# Mutational analysis of a minibinder against a Mastigocoleus antitoxin

The target is an addiction module antitoxin from Mastigocoleus.

Target sequence: MQNKSSFIHVEATTKFQRNIRILANKNRNIRNDIEPVIKQLESGDLPGYLVPGVGYTIFKLRVKNSDIQNGKNAEYQIIYYLKTATNIILVTIHNTMKSFSNYS

Starting minibinder: SEEEREERDKIAVPIMIAMIFYLLKIAPPKFKKKLLKIFTNILEQDSPEEALDHFDELLDVMNEIEEDLEEERRRRRRRRRRRRR

Predicted structure:
């Protein structure tokens, strides 16, 4: 009966949605990787690192990229904003993988 | 609706700007011009969606700053252990 109070409404910017579509082209499991994080947020858990001193309650969250098993840059970075106690905006998602094998 | 999408994007732009000012405060001097350029590019955009396109570059710079600060901390720790006297 009281579980409703622990649910947070999670919405996303256009940037977040577009980046998911772009990333999905090379990272077929991105939605599977991100879905548990969205459910975690909806339940009231606020994972990640609080960015201090910004003036907004902003978290930087790293999520494992299951399409890439190498250690380096095998993560997505999500920036999310806790707008109110019950409302989160997914601001952007970024693949942290930068190929050091850019042999030009 | 388009208005609802634009409002969500509008909320995110001040957050980008605030993050830039946070990074300007903590970053080594060599990153300041790059951060200011991203800030200027955001302000030149007429739509929130276009301004948000610069978030990818901002996060890249943020990651570079974090790596540089971590390396600097390792160097400072080694210098303190060496005892110059």
């Amino acid at each position: 009966m009281q579980n409703k109070s622990s649910f947070i409404h999670v919405e996303a910017t256009t940037k977040f949605q577009r980046n998911i579509r772009i990333l999905a082209n090379k990272n077929r499991n991105i939605r599977n990787d991100i879905e548990p994080v969205i459910k975690q947020l909806e339940s009231g858990d606020l994972p990640g690192y609080l960015v201090p001193g910004v003036g907004y309650t902003i978290f930087k969250l790293r999520v494992k990229n299951s399409d890439i098993q190498n250690g380096k840059n095998a993560e997505y970075q999500i920036i999310y904003y806790l707008k109110t106690a019950t409302n989160i905006i997914l601001v952007t998602i970024h693949n942290t993988m930068k190929s050091f094998s850019n042999y030009s | 609706s388009e208005e609802e999408r634009e409002e969500r994007d509008k909320i995110a732009v001040p957050i980008m700007i605030a993050m830039i000012f946070y990074l300007l405060k903590i970053a080594p001097p060599k990153f300041k011009k790059k951060l200011l350029k991203i800030f200027t590019n955001i302000l030149e955009q007429d739509s929130p969606e276009e301004a948000l396109d610069h978030f990818d570059e901002l996060l890249d710079v943020m990651n570079e700053i974090e790596e540089d600060l971590e390396e600097e901390r390792r160097r400072r720790r080694r210098r303190r252990r060496r005892r110059r006297r």

All structures and changes in binding described here are computed, not measured.

## 1. Ile15 to Ser

Ile15, in the binder's first helix, packs against the target's Tyr56, Ile58 and Tyr81. With Ser in its place, modelled binding falls steeply relative to the parent, meaning the best design so far. No reliable bound arrangement emerges, probably because small, polar serine leaves this hydrophobic patch uncovered. The starting design remains the parent.

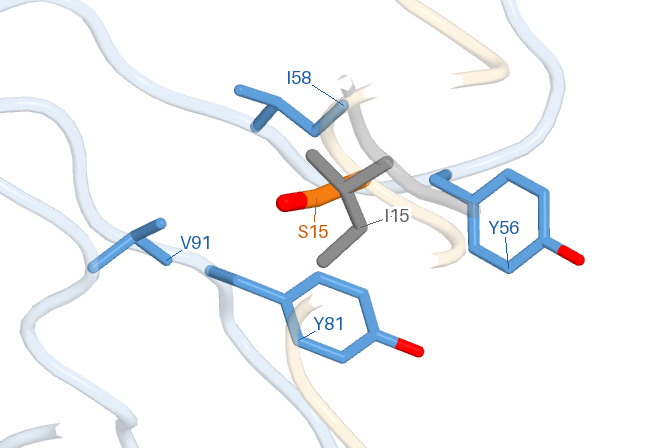
Binder Ile15 to Ser beside target Tyr56, Ile58 and Tyr81, with the old side chain gray, the new one orange and target residues blue. Here and below, any dashes link polar atoms that lie close in one sampled model; the text goes by what most predictions agree on, which may be fewer bonds.

## 2. Asp9 to Arg and Ile11 to Leu

In the same helix, Asp9 hydrogen-bonds to the target's Thr14, including its backbone, while Ile11 rests on target Tyr81 and Ile89. The double mutation brings a large predicted loss of affinity and is discarded. Arg9 only grazes Thr14, Leu11 retains Tyr81 alone, and binder Arg8 loses its packing on target Glu11 and its backbone bond to target Ala12. Arginine's inability to replace aspartate as an acceptor may matter, but the mutations cannot be separated.

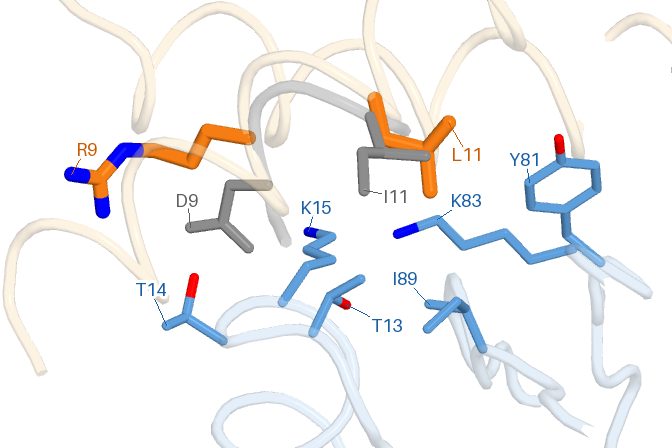
Binder Asp9 to Arg and Ile11 to Leu near target Thr14, Tyr81 and Ile89.

## 3. Glu66 to Leu

Glu66, in the binder's third helix, forms a salt bridge with the target's Lys60. In simulations, the Leu candidate is predicted to bind far less favorably than the parent, which is retained. Leucine scarcely reaches Lys60, and binder Met62 parts from target Val51. This basic site appears to need an acidic partner.

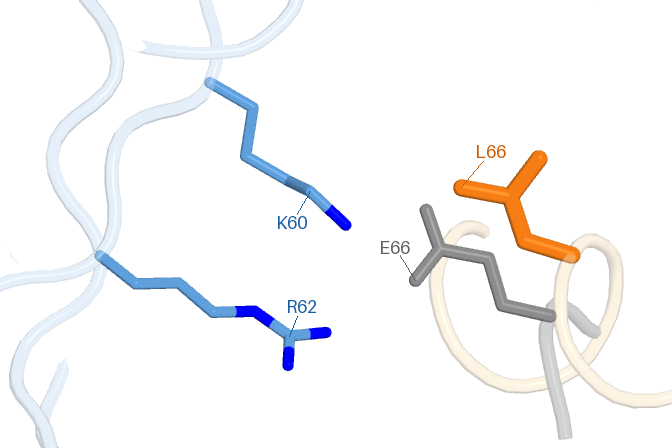
Binder Glu66 to Leu near target Lys60 and Arg62.

## 4. Met62 to Ile

A turn earlier, binder Met62 lies against the target's Val51 and Lys60. Our calculations indicate that Ile here disfavors complex formation, so methionine stays. Ile62 makes only marginal contact with Lys60 and none with Val51, while binder Asp56 stops packing on target His94. The shorter, β-branched side chain probably lacks the necessary reach.

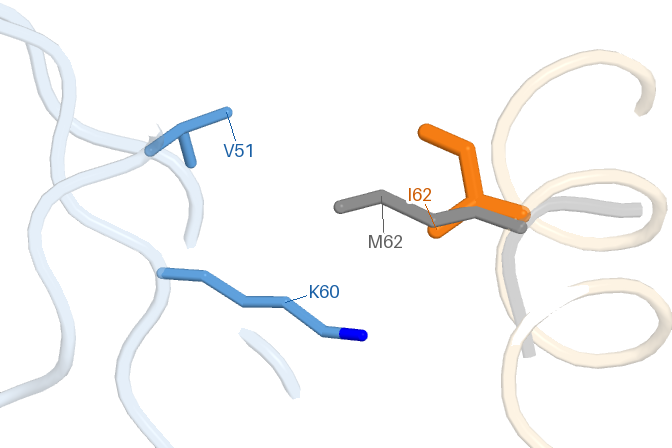
Binder Met62 to Ile beside target Val51 and Lys60.

## 5. Asp56 to Leu

Asp56 of the binder's third helix forms a salt bridge with target Lys15, hydrogen-bonds to target Asn19 and packs on target His94. Mutation to Leu is predicted to yield a much looser binder and is rejected. Only the His94 packing survives, and binder Asp53 also loses its salt bridge to target Arg18. Leucine approximates aspartate's shape, so the missing charge and polarity are the likely cause.

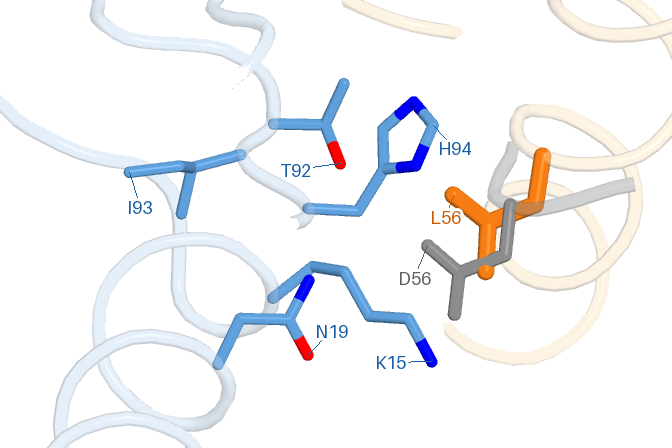
Binder Asp56 to Leu among target Lys15, Asn19 and His94.

## 6. Ile15 to Leu and Ala18 to Val

Binder Ile15 covers the target's Tyr56, Ile58 and Tyr81, and binder Ala18 touches target Val54 and Tyr56. Per the model, mutating them to Leu and Val moves binding downward, leaving the parent unchanged. Both new residues keep the same partners, although binder Met19 loses Val54. The contacts explain little; a subtle mismatch of shape at either position is possible.

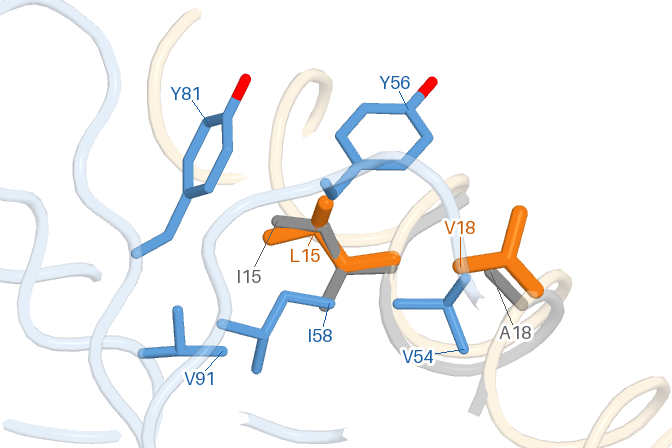
Binder Ile15 to Leu and Ala18 to Val against target Val54, Tyr56, Ile58 and Tyr81.

## 7. Asp56 to Asn

This mutation puts an amide in place of the binder carboxylate that sits among target Lys15, Asn19 and His94. The result is a predicted loss of affinity, and Asp56 is kept. Asn56 packs on His94 but forms neither the salt bridge nor the hydrogen bond. Since the two side chains are nearly identical in size, the comparison points to the negative charge.

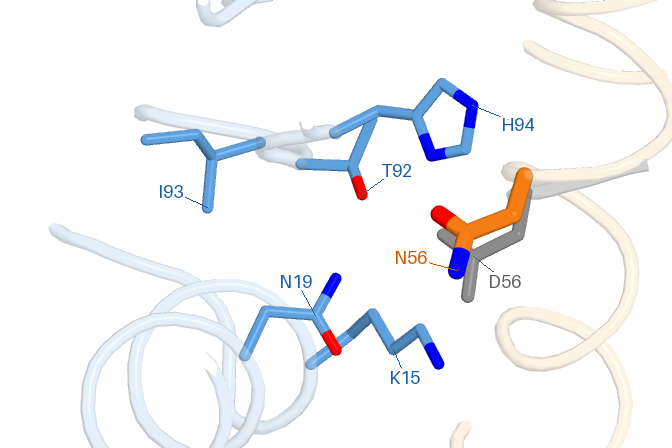
Binder Asp56 to Asn among target Lys15, Asn19 and His94.

## 8. Asp56 to Gln

Glutamine places a longer amide where binder Asp56 engages target Lys15, Asn19 and His94. The simulated candidate is expected to bind less favorably than the parent and is set aside. Again only His94 packing remains; binder Ile11 also leaves target Ile89, and binder Met62 leaves target Val51. Extra length apparently cannot substitute for charge, although both amides cost less predicted affinity than leucine.

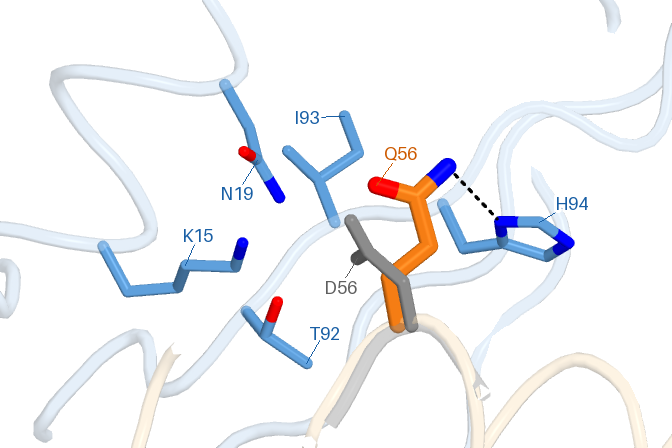
Binder Asp56 to Gln among target Lys15, Asn19 and His94.

## 9. Arg8 to Lys

Arg8, in the binder's first helix, packs and forms a salt bridge with target Glu11, and hydrogen-bonds to the backbone of target Ala12. The calculations indicate that Lys favors complex formation, and this candidate becomes the parent. Lys8 gives up the backbone bond but keeps the salt bridge and lies along target Glu11, Ala12 and Thr13. Broader packing on this stretch may outweigh the lost bond.

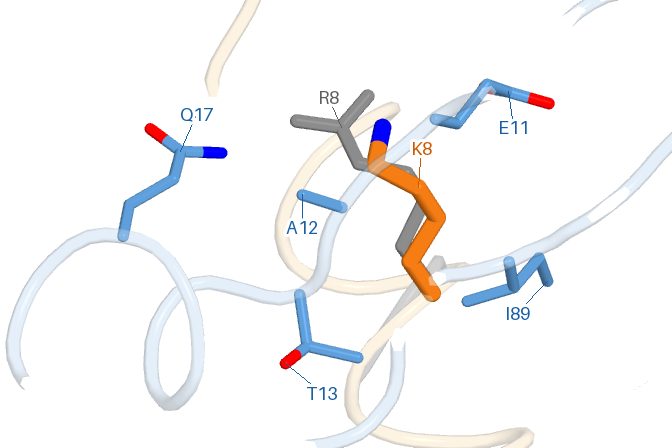
Binder Arg8 to Lys along target Glu11, Ala12 and Thr13.

## 10. Arg5 to Gln

Near the binder's amino terminus, Arg5 packs on the target's Thr14. Mutation to Gln is expected to yield a binder roughly equivalent to the parent and is not adopted. Gln5 hydrogen-bonds to target Gln17 and the backbone of target Ala12. Binder Glu49 gains contact with Thr14, while binder Lys8 loses target Thr13. These changes may cancel, or the new bonds may offer little over bonds to water.

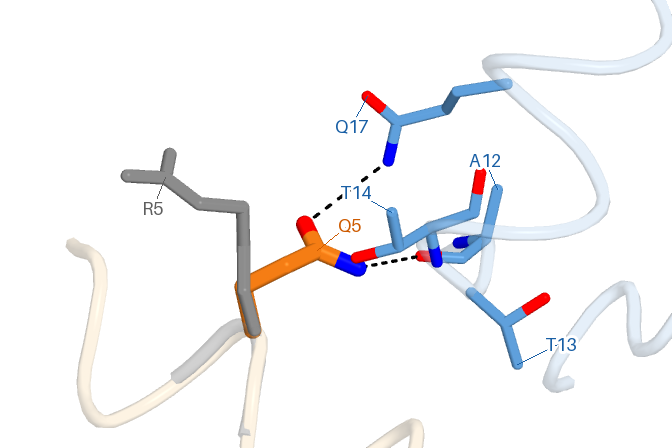
Binder Arg5 to Gln near target Ala12, Thr14 and Gln17.

## 11. Lys8 to Tyr

Binder Lys8 lies along target Glu11, Ala12 and Thr13, pairing its charge with Glu11. With Tyr here, modelled binding moves neither up nor down appreciably, so lysine stays. The ring forfeits the salt bridge but keeps the packing and reaches target Ile89. Binder Arg5 and Met19 also gain contact with target Gln17 and Ile58, respectively. Added packing can apparently replace charge at this position.

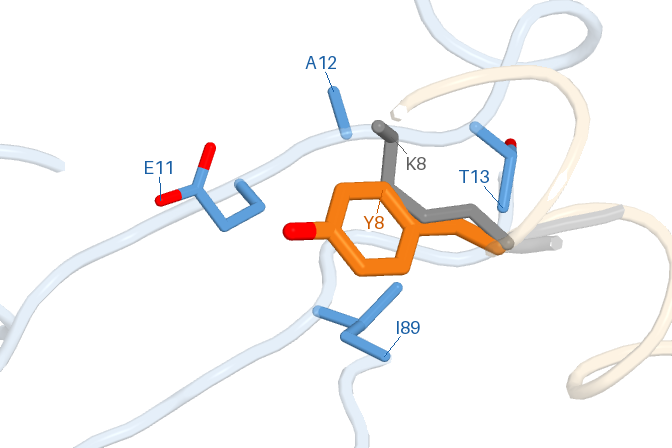
Binder Lys8 to Tyr beside target Glu11, Ala12, Thr13 and Ile89.

## 12. Asp60 to Leu

Asp60, in the binder's third helix, hydrogen-bonds to the target's His94. The Leu candidate shows a predicted loss of affinity and is dropped. Leucine merely packs on the histidine, and binder Met62 loses target Val51. Nonpolar contact seems a poor exchange for this hydrogen bond.

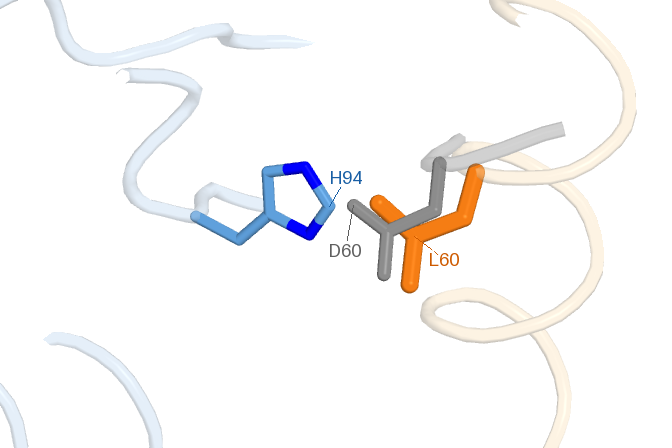
Binder Asp60 to Leu beside target His94.

## 13. Asp9 to Asn

Binder Asp9 both packs on target Thr14 and hydrogen-bonds to it. In simulations, the Asn candidate has less favorable computed binding than the parent, which stands. The hydrogen bonds persist, but the packing disappears, as does that of binder Lys8 on target Thr13. A neutral amide is plausibly a weaker acceptor than a carboxylate, consistent with the earlier decline when arginine occupied this position.

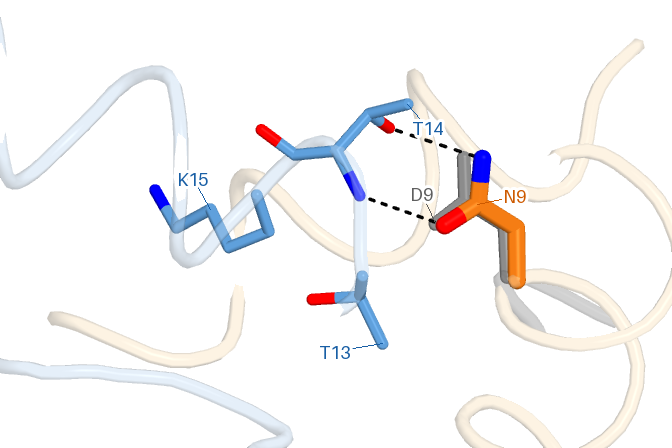
Binder Asp9 to Asn near target Thr13, Thr14 and Lys15.

## 14. Phe55 to Leu and Asp56 to Ala

Binder Phe55 covers the target's strand residues Ile79, Val91 and Thr92, while neighboring Asp56 engages target Lys15, Asn19 and His94. Our calculations indicate that shrinking them to Leu and Ala strongly disfavors the complex, and neither mutation is kept. Leu55 retains only Thr92, and Ala56 only His94. Binder Lys8, Met19 and Met62 also lose target Thr13, Val54 and Val51, respectively. Removing the carboxylate probably contributes, as before, but the ring's share is unresolved.

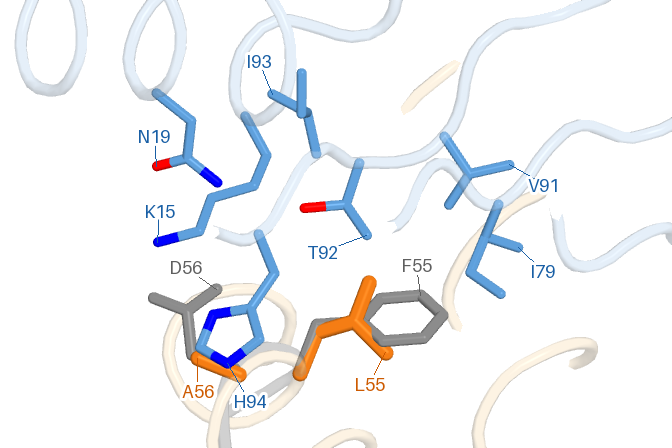
Binder Phe55 to Leu and Asp56 to Ala near target Lys15, Ile79, Val91, Thr92 and His94.

## 15. Asp53 to Ser and Asn63 to Asp

In the third helix, binder Asp53 forms a salt bridge with target Arg18, and binder Asn63 hydrogen-bonds to target Lys60 and Gln77. Together, Ser53 and Asp63 are predicted to yield a far looser binder, so the parent is retained. Serine abandons Arg18 and only brushes target Lys15, and binder Lys8 loses target Thr13. Asp63 keeps the Gln77 bond and gains a salt bridge to Lys60. The lost Arg18 pairing is a plausible cause, though Asp63 could also be unfavorable near the binder's other acidic residues.

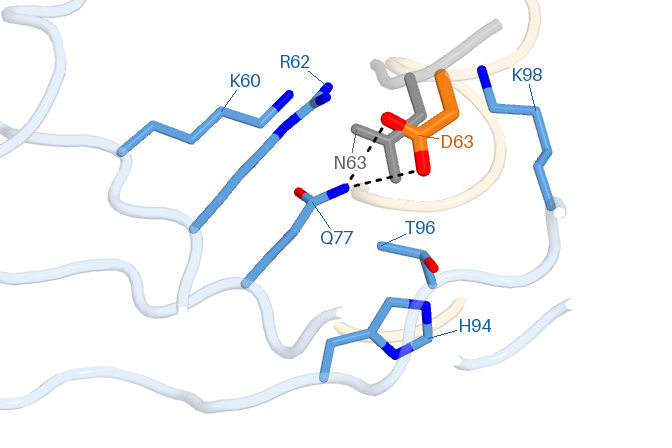
Binder Asn63 to Asp near target Lys60, Arg62 and Gln77.

## 16. Glu49 to Ala and Met62 to Trp

Binder Glu49 forms a salt bridge with target Arg18, and binder Met62 packs on target Val51 and Lys60. Per the model, mutating them to Ala and Trp moves binding upward, making this candidate the parent. Ala49 loses the bridge and only skims target Thr14, Trp62 keeps methionine's partners, and binder Met19 leaves target Val54. The indole may cover this surface more fully than methionine or isoleucine, while alanine may stabilize the helix. Neither can be credited alone.

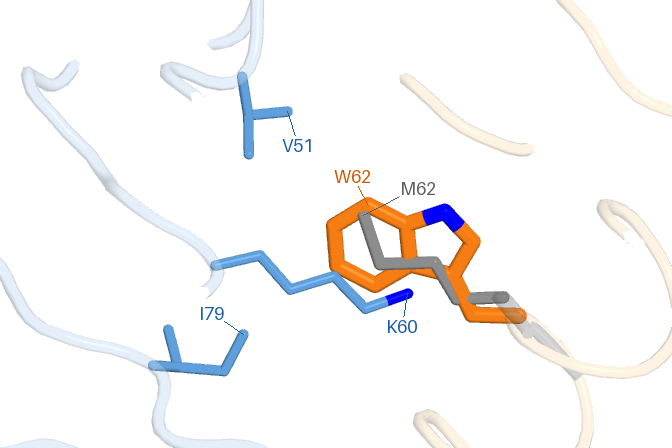
Binder Met62 to Trp against target Val51, Lys60 and Ile79.

## 17. Ile15 to Trp and Asp60 to His

Binder Ile15 sits on the target's Tyr56, Ile58 and Tyr81, and binder Asp60 hydrogen-bonds to target His94. Introducing Trp and His brings a large predicted loss of affinity, and the candidate is discarded. The complex cannot be modelled with confidence, so new contacts cannot be assigned. Tryptophan may overcrowd a patch suited to isoleucine, and histidine may be a poorer partner for His94.

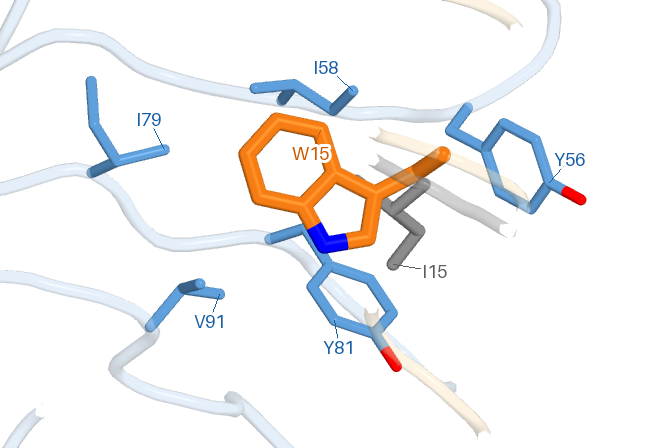
Binder Ile15 to Trp among target Tyr56, Ile58 and Tyr81.

## 18. Leu59 to Met

Leu59, in the binder's third helix, packs on the target's Ile79 and His94. In simulations, the Met candidate is predicted to bind more favorably than the parent, which it replaces. Met59 keeps these partners and adds target Gln77 and Thr92. Binder Trp62 now reaches Ile79, and binder Lys25 hydrogen-bonds to the backbone of target Gly53. The longer, flexible side chain probably conforms better to the strand surface.

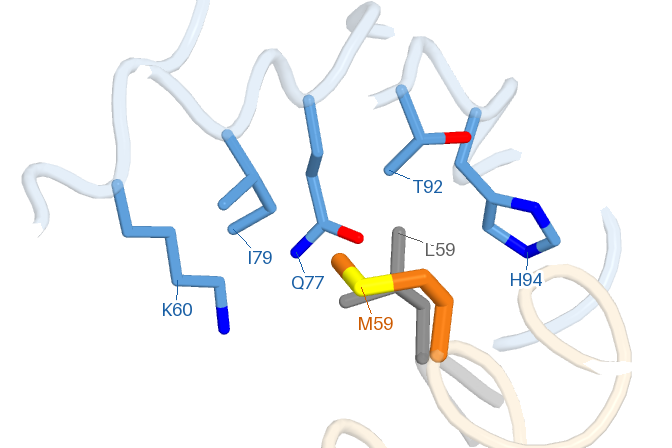
Binder Leu59 to Met against target Gln77, Ile79, Thr92 and His94.

## The resulting design and the target's preferences

The best design carries Arg8 to Lys, Glu49 to Ala, Leu59 to Met and Met62 to Trp. It is predicted to bind far better than the starting design, with a confidently modelled interface.

Final sequence: SEEEREEKDKIAVPIMIAMIFYLLKIAPPKFKKKLLKIFTNILEQDSPAEALDHFDELMDVWNEIEEDLEEERRRRRRRRRRRRR

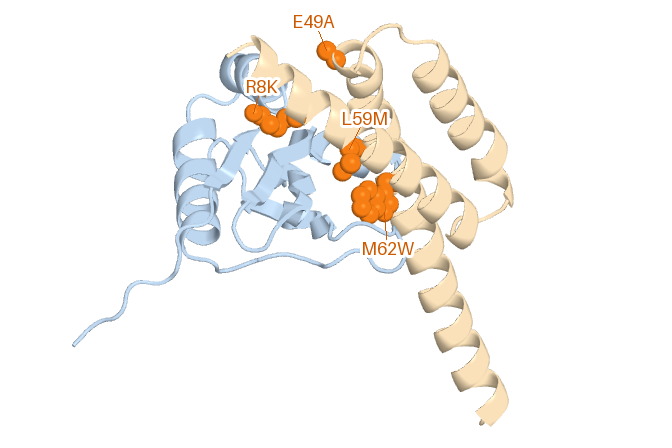
The final complex, with the target pale blue, the binder pale orange and side chains differing from the start shown as orange spheres.

The predictions favor hydrophobic side chains matched to the target's strands and adjoining loop. Binder position 15 suits isoleucine against target Tyr56 and Tyr81, and position 59 suits methionine across target Ile79 and Thr92. Position 62 needs reach toward target Val51 and Lys60, which tryptophan supplies. Binder Ile11 and Phe55 complete this packing, though neither was tested alone. Along target Glu11 to Thr13, position 8 accepts lysine or tyrosine.

Around this core, the predictions favor acidic binder residues: Asp9 at target Thr14, Asp56 at target Lys15 and Asn19, Asp60 at target His94, Glu66 at target Lys60 and, less certainly, Asp53 at target Arg18. Binder Glu49 appears dispensable, at least alongside Trp62.

The calculations argue against neutralizing those favored carboxylates, even with similarly shaped amides, against isoleucine at position 62, and against serine or, probably, bulky rings at position 15. A new hydrogen bond or salt bridge does not by itself ensure better predicted binding.